The target is Golgi phosphoprotein 3 (GPP34) from Actinoplanes, possibly a single domain of it.

Target sequence: MALPATQGTGPATELSASDRTDLLHRMLVLRHLAVLSRAPGRGAEAVVAGIGAALSPSDHLHVIGSSPTGEERSQSTAGITVRLAHFGGNGGPDRICALFAHRSSDRIQRQVTVDGWDVEAVFAASARAARAVRTWDAAHLLTLRTGGARGRHDPIAVLADRMRLAHQLDDDTFACFELDARRVATRLSRDRGLDGRLATLATVASALAPRFTPAPDPAARQYRRG

Starting minibinder sequence: MVNFTEEEQEILEDHIHGLAFQELINISDGKFSNKEQKEIIEKIVEEYKKNPKEFVKKLLEEYDYDEKQREILEKVLEKIEKEEEKK

Modelled complex:
Amino acid sequence: MALPATQGTGPATELSASDRTDLLHRMLVLRHLAVLSRAPGRGAEAVVAGIGAALSPSDHLHVIGSSPTGEERSQSTAGITVRLAHFGGNGGPDRICALFAHRSSDRIQRQVTVDGWDVEAVFAASARAARAVRTWDAAHLLTLRTGGARGRHDPIAVLADRMRLAHQLDDDTFACFELDARRVATRLSRDRGLDGRLATLATVASALAPRFTPAPDPAARQYRRG
Amino acid sequence: MVNFTEEEQEILEDHIHGLAFQELINISDGKFSNKEQKEIIEKIVEEYKKNPKEFVKKLLEEYDYDEKQREILEKVLEKIEKEEEKK
Repeated sequence: MALPATQGTGPATELSASDRTDLLHRMLVLRHLAVLSRAPGRGAEAVVAGIGAALSPSDHLHVIGSSPTGEERSQSTAGITVRLAHFGGNGGPDRICALFAHRSSDRIQRQVTVDGWDVEAVFAASARAARAVRTWDAAHLLTLRTGGARGRHDPIAVLADRMRLAHQLDDDTFACFELDARRVATRLSRDRGLDGRLATLATVASALAPRFTPAPDPAARQYRRG
Repeated sequence: MVNFTEEEQEILEDHIHGLAFQELINISDGKFSNKEQKEIIEKIVEEYKKNPKEFVKKLLEEYDYDEKQREILEKVLEKIEKEEEKK
């Protein structure tokens, strides 16, 4: 990656073809794991793959909400915990909130919104948040847009189409990635101990997959003609 | 009535949900139901309705944002201020 002529640092839009391929493969594995487990819904693959790719092995990912697991035990102050909640059930869930912190009680220093269908954006924001927590020991909140009622996009298609337009992917290569992802998912579904990290991410993705009944946005209902 | 673009409306929704999440974590130690989510969101929506200008000013004051998101929030505030001046 580090070429002599390109020593300047660009923004998050400079993900390499190799980085994009890794993110695409993660999403494909998560989708096939969800299919094998007959999990409802889809759409969380970009959120989980993007966050997961930004974390180190010592970090933890924890879904909160109606599940009463609750107990987290940080091994060290270097590891971070990403706490996730799907905001839904008010007839129209459309956000996932992700708190990056050492502890859930840490003061939130930064709040950023991210397109939850765009795995590159999720990865870039997550990497920045994780780095900031490790450097500054201050919590960062990501609000990930995952709603959008009708016409909800497929996050795998979003990245794949972007890669095709950039000449980084063709149909034969995508088919190879999909076959490999199916094989990986099948292996993981039979032996969770082999790669517990991807199995954990699949469980998180299933817990976060949006389920919709239409509901008005509470903020939109506030306004009246003056 | 303020006419927000889709982007402006979405950023308000983002922050209402973020504030709701923050409050739920502080109260519940990370355990909360859909009912509790709805109740907190409705509470925050009512706080916004009470004084939209001060609500958005406080967001801009309390948190760091990337430049694009700060610009959108500042435009939201500007529109609220213009609408209040018409009254």

All structures and binding effects below are predictions from modelled interfaces, not measurements.

The binder mutant Met1Leu/Ile11Met is predicted to bind more weakly than the starting design, which remains the current lead. Position 1 has no stable target contact with either side chain. In helix 1, Ile11 only grazes target Arg145, and Met11 makes no lasting contact. Farther away, binder Gln69 loses its packing against target Val112 and its hydrogen bonds to target Thr113. That loss may matter, but the contacts do not show how either mutation would cause it.

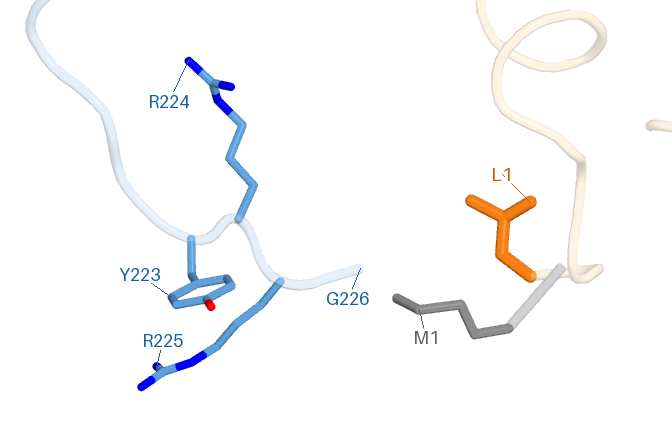
Met1Leu, with the old side chain in gray, the new one in orange, and target Tyr223, Arg224, Arg225 and Gly226 in blue. Throughout, dashed lines are the polar contacts of just the one model drawn; only those that persist from model to model count as bonds in the text.

For Gln9Trp/His17Arg, both in helix 1, the predicted effect is strongly negative. Gln9 has no steady partner on the target, whereas His17 rests against target Phe87 and Arg95. The mutant cannot be placed reliably, so its contacts are unknown. An arginine beside target Arg95 could be repelled, although a contribution from the bulky tryptophan cannot be excluded.

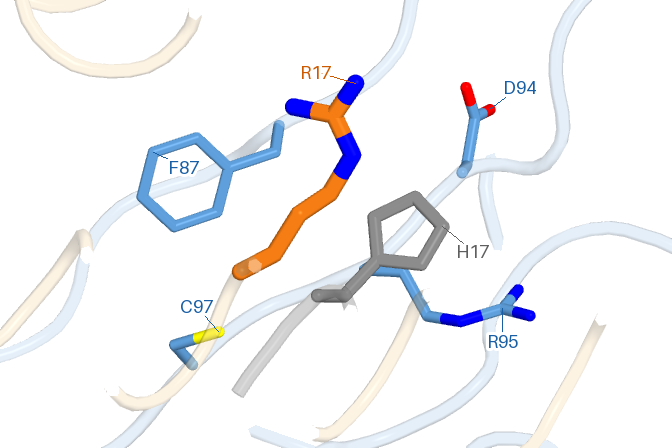
His17Arg with target Phe87, Asp94, Arg95 and Cys97.

Lys68Glu is computed to be favorable, and this mutant becomes the current lead. Position 68, in helix 4, makes no persistent target contact before or after. Elsewhere, binder Glu7 gains a salt bridge to target Arg145 and binder Glu13 settles against target Pro93, while binder Gln37 loses its hydrogen bond to the backbone of target Gly88. The benefit appears indirect: a more negative binder may better complement this arginine-rich site.

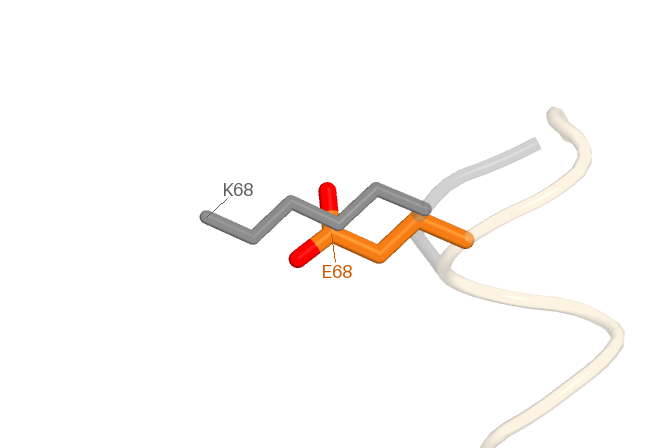
Lys68Glu, with no target residue near enough to be drawn.

With Glu7Trp/Phe32Tyr, predicted binding is greatly reduced. In helix 1, Trp7 lies against target Arg145 and Arg150 but cannot replace the salt bridge from Glu7 to Arg145. The loop residue Phe32 touches target Ile64 and Ala85, whereas Tyr32 keeps only Ile64. Binder Glu10 also loses its backbone hydrogen bond to target Arg95. The cost could come from the missing charge, from a hydroxyl added at a nonpolar patch, or from both.

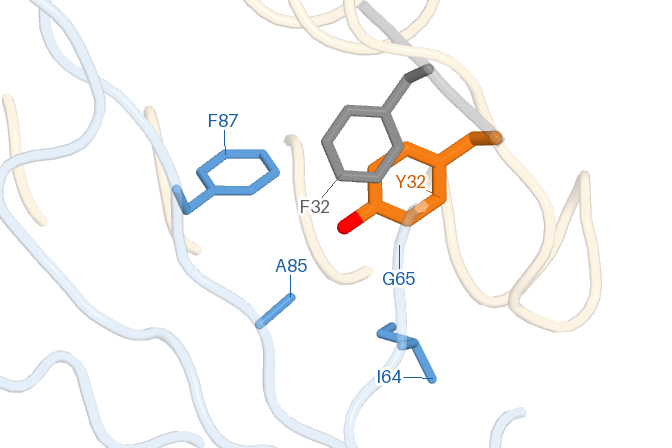
Phe32Tyr with target Ile64, Gly65, Ala85 and Phe87.

Ile25Leu/Asp64Glu is predicted to bind more tightly, and both mutations join Lys68Glu in the current lead. In helix 1, position 25 exchanges contact with target Ser104 for the nonpolar target Ile64. In the binder loop between helices 3 and 4, Asp64 already pairs its backbone with that of target Gln109 and leans on target Arg110. Glu64 extends the backbone pairing to target Gln111, adds a side-chain hydrogen bond with Gln109 and forms a salt bridge with Arg110. Binder Tyr65 and Asp66 now engage that arginine too. The extra methylene of glutamate plausibly supplies the reach needed to seat the loop, though this mutant alone cannot separate the two mutations.

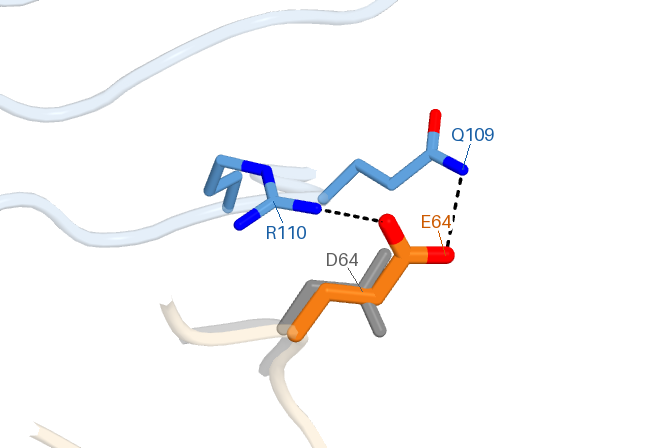
Asp64Glu with target Gln109 and Arg110.

Glu10Leu/Phe21Ser is expected to be a much weaker binder, and no dependable bound arrangement emerges for it. In the current lead, these helix 1 residues do different jobs. Glu10 forms salt bridges with target Arg95 and Arg145, while Phe21 covers a largely nonpolar strand surface that includes target Ala85, Phe87, Cys97, Leu99 and Leu141. Leucine cannot pair with a charge and serine is too small and polar to cover that surface, so either mutation could be responsible.

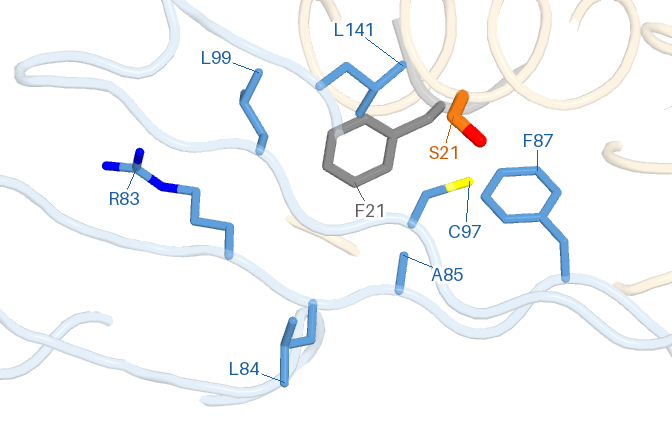
Phe21Ser with target Arg83, Leu84, Ala85, Phe87, Cys97, Leu99 and Leu141.

The predicted effect of His17Tyr/Ile41Val is positive, and both mutations enter the current lead. Tyr17 preserves the histidine's packing against target Phe87 and Arg95 and adds a hydrogen bond to the backbone of target Pro93. In helix 2, Val41 touches target Phe87 just as Ile41 does. Binder His15 also gains a hydrogen bond to target Gln111, and binder Phe21 and Leu25 reach target Ile64 and Arg83, respectively. A ring with a farther-reaching hydrogen-bond donor is a reasonable explanation, but the share of Val41 is unresolved.

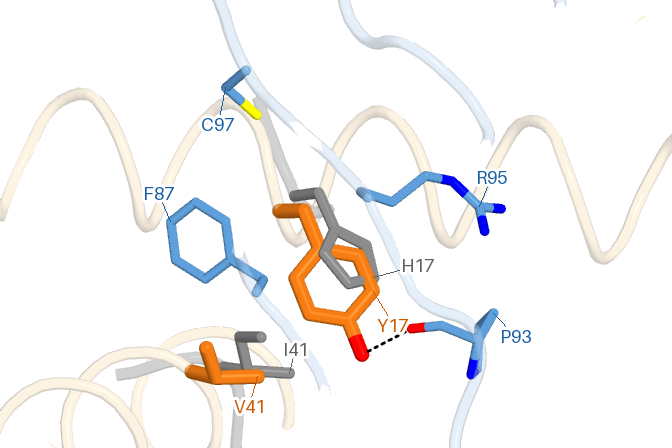
His17Tyr/Ile41Val with target Phe87, Pro93, Arg95 and Cys97.

Tyr63Gly is computed to be unfavorable. The loop residue Tyr63 lies against target Ile108 and Gln111, and glycine retains neither contact. Hydrogen bonds from binder His15 to target Gln111 and from binder Glu64 to target Gln109 also disappear, and new backbone hydrogen bonds elsewhere evidently do not compensate. Removing the side chain probably both sacrifices packing and loosens the loop.

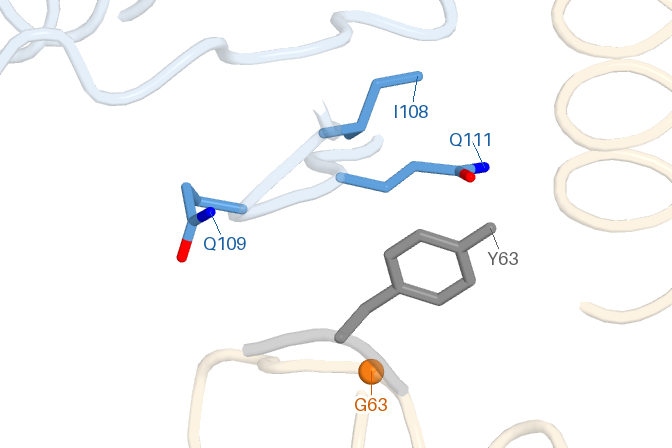
Tyr63Gly with target Ile108, Gln109 and Gln111.

The reversion Leu25Ile leaves predicted binding essentially unchanged, and the current lead keeps leucine. Leu25 contacts target Ile64 and Arg83, while Ile25 contacts target Ile64, Leu99 and Ser104. Either aliphatic isomer seems to serve here, which suggests that Asp64Glu supplies most of the earlier predicted gain from Ile25Leu/Asp64Glu, although the background now differs.

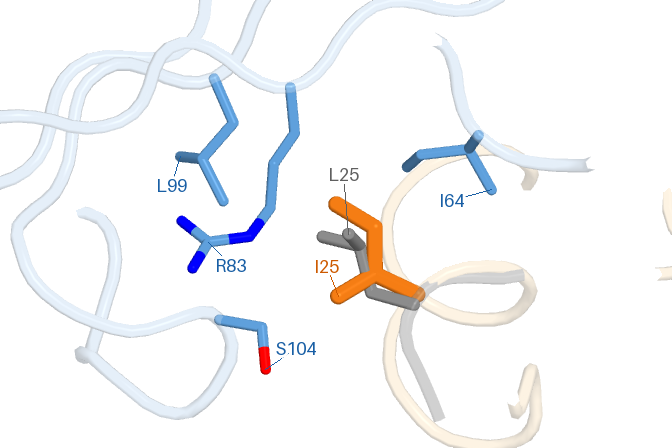
Leu25Ile with target Ile64, Arg83, Leu99 and Ser104.

Asp14Gln/Lys38Met is predicted to bind far more weakly. Asp14, in helix 1, forms salt bridges with target Arg95 and Arg145 and a hydrogen bond to target Thr113. Neutral Gln14 keeps hydrogen bonding to Thr113 and reaches the backbone of target Gln111, but leaves the arginines. In helix 2, Met38 gains a contact with target Phe87 that Lys38 lacks. The binder shifts on the target, and its Glu7 loses the salt bridge to Arg145. Loss of the charge at position 14 is the likelier cause, though it is not tested alone.

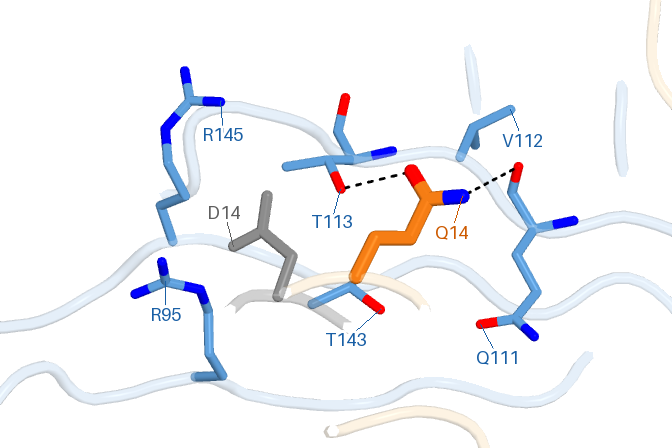
Asp14Gln with target Arg95, Gln111, Val112, Thr113, Thr143 and Arg145.

Glu62Gln, in helix 3, is computed to be about neutral and is not carried forward. Glu62 hydrogen bonds to target Arg107 through its backbone, whereas Gln62 only brushes target Arg107 and Ile108. Binder Glu10 loses its salt bridge to target Arg145, and binder His15 gains packing against target Gln111. The carboxylate of Glu62 forms no salt bridge with the target, which may be why an amide is tolerated.

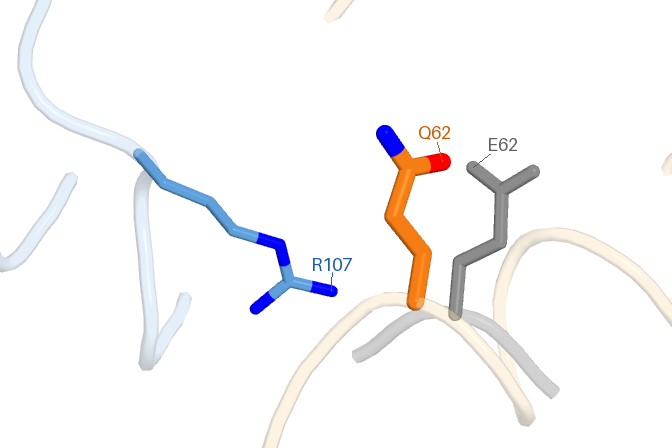
Glu62Gln with target Arg107.

Tyr17Gln/Tyr63Thr has a large negative predicted effect. Gln17 still touches target Arg95 but gives up both the packing against target Phe87 and the hydrogen bond to target Pro93. Thr63 contacts target Arg110 and Gln111 and no longer reaches target Ile108. The salt bridge from binder Glu7 to target Arg145 is lost as well. Each mutation replaces a ring with a smaller polar group and loses a hydrophobic partner, so both may contribute.

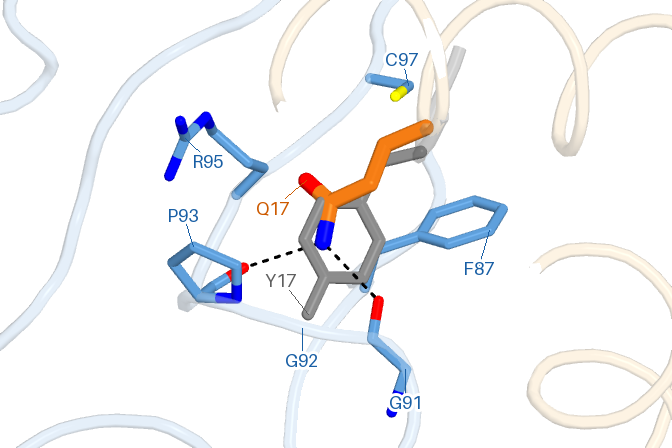
Tyr17Gln with target Phe87, Gly91, Gly92, Pro93, Arg95 and Cys97.

For Phe21Met/Tyr63Leu, predicted binding is roughly unchanged, and the current lead stands. Met21 retains target Ile64, Arg83, Ala85, Phe87 and Cys97 but not Leu84, Leu99 or Leu141. Leu63 holds on to target Ile108 and trades target Gln111 for Gln109. Elsewhere, some polar contacts with target Arg95 are lost and new backbone hydrogen bonds appear. Unless opposing effects cancel, sizeable nonpolar side chains seem able to stand in for the rings at both positions.

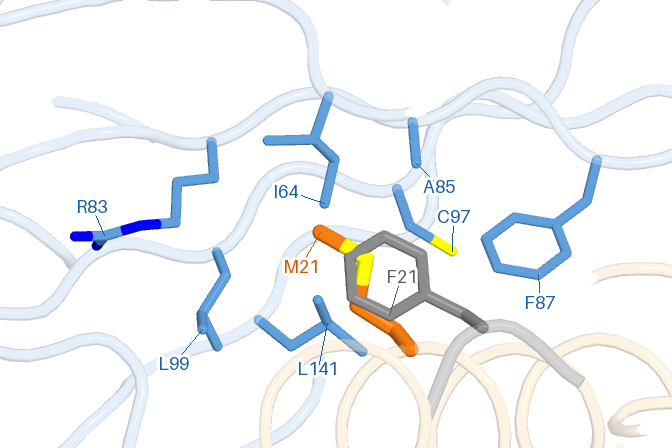
Phe21Met with target Ile64, Arg83, Ala85, Phe87, Cys97, Leu99 and Leu141.

The Glu64Asn mutant is expected to be a weaker binder. Asn64 still hydrogen bonds to the backbone of target Gln109, but lacks the glutamate's salt bridge to target Arg110 and its backbone pairing with target Gln111. Binder Tyr65 and Asp66 lose their bonds to Arg110 too. Since aspartate also fails to form this salt bridge, the position appears to need length as well as negative charge.

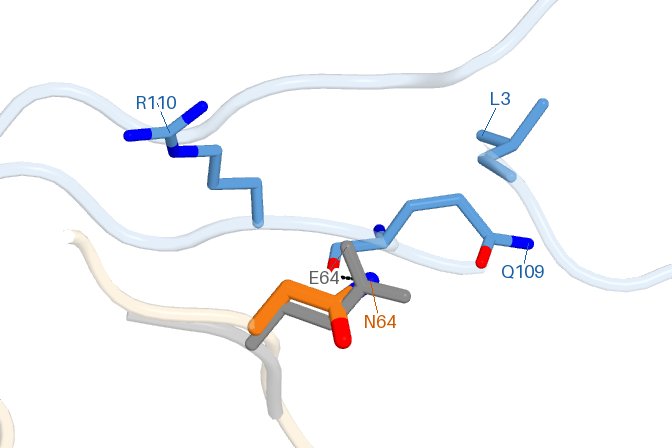
Glu64Asn with target Leu3, Gln109 and Arg110.

Tyr65Glu reduces predicted binding. In the same binder loop, Tyr65 rests on target Gln111 and hydrogen bonds through its backbone to target Arg110, while Glu65 makes only marginal contact with either. The binder changes position, and its Glu64 loses packing and a hydrogen bond with target Gln109. The ring probably helps seat the loop in a way that another acid cannot, even next to an arginine.

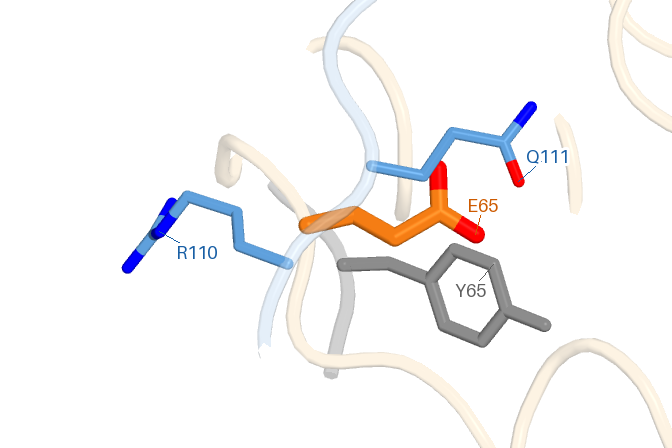
Tyr65Glu with target Arg110 and Gln111.

The best design overall is His17Tyr/Ile25Leu/Ile41Val/Asp64Glu/Lys68Glu. It is predicted to bind much more tightly than the starting design, and its interface is modelled with confidence.

Final sequence: MVNFTEEEQEILEDHIYGLAFQELLNISDGKFSNKEQKEIVEKIVEEYKKNPKEFVKKLLEEYEYDEEQREILEKVLEKIEKEEEKK

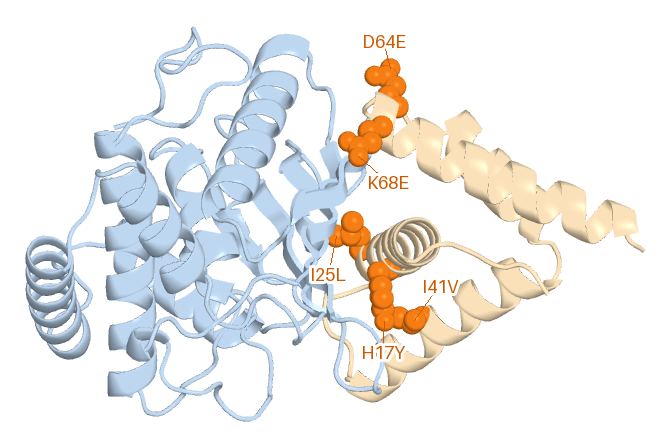
The whole final complex, with the target in pale blue, the binder in pale orange and the side chains that differ from the start as orange spheres.

Against this target, the predictions favor a helix 1 that runs from acidic to hydrophobic. Binder Glu7, Glu10, Glu13 and Asp14 meet the basic patch formed by target Arg95 and Arg145. Tyrosine is the preferred residue among those tried at binder position 17, where it spans target Phe87, Arg95 and Pro93. Binder position 21 suits a large nonpolar side chain such as phenylalanine or methionine, and position 25 takes leucine or isoleucine. Binder Ala20, Leu24, Phe32 and Val41 complete the packing around target Phe87 and Ile64.

Along target residues 108 to 111, the predictions favor a binder loop with tyrosine or leucine at 63, glutamate at 64 and tyrosine at 65, followed by glutamate rather than lysine at 68. They disfavor glycine at 63, a shorter side chain at 64 and an acid in place of the ring at 65. On the evidence of paired mutations, they also argue against removing the charges at binder positions 7, 10 and 14, or placing arginine or glutamine at 17, serine at 21, tyrosine at 32 or threonine at 63.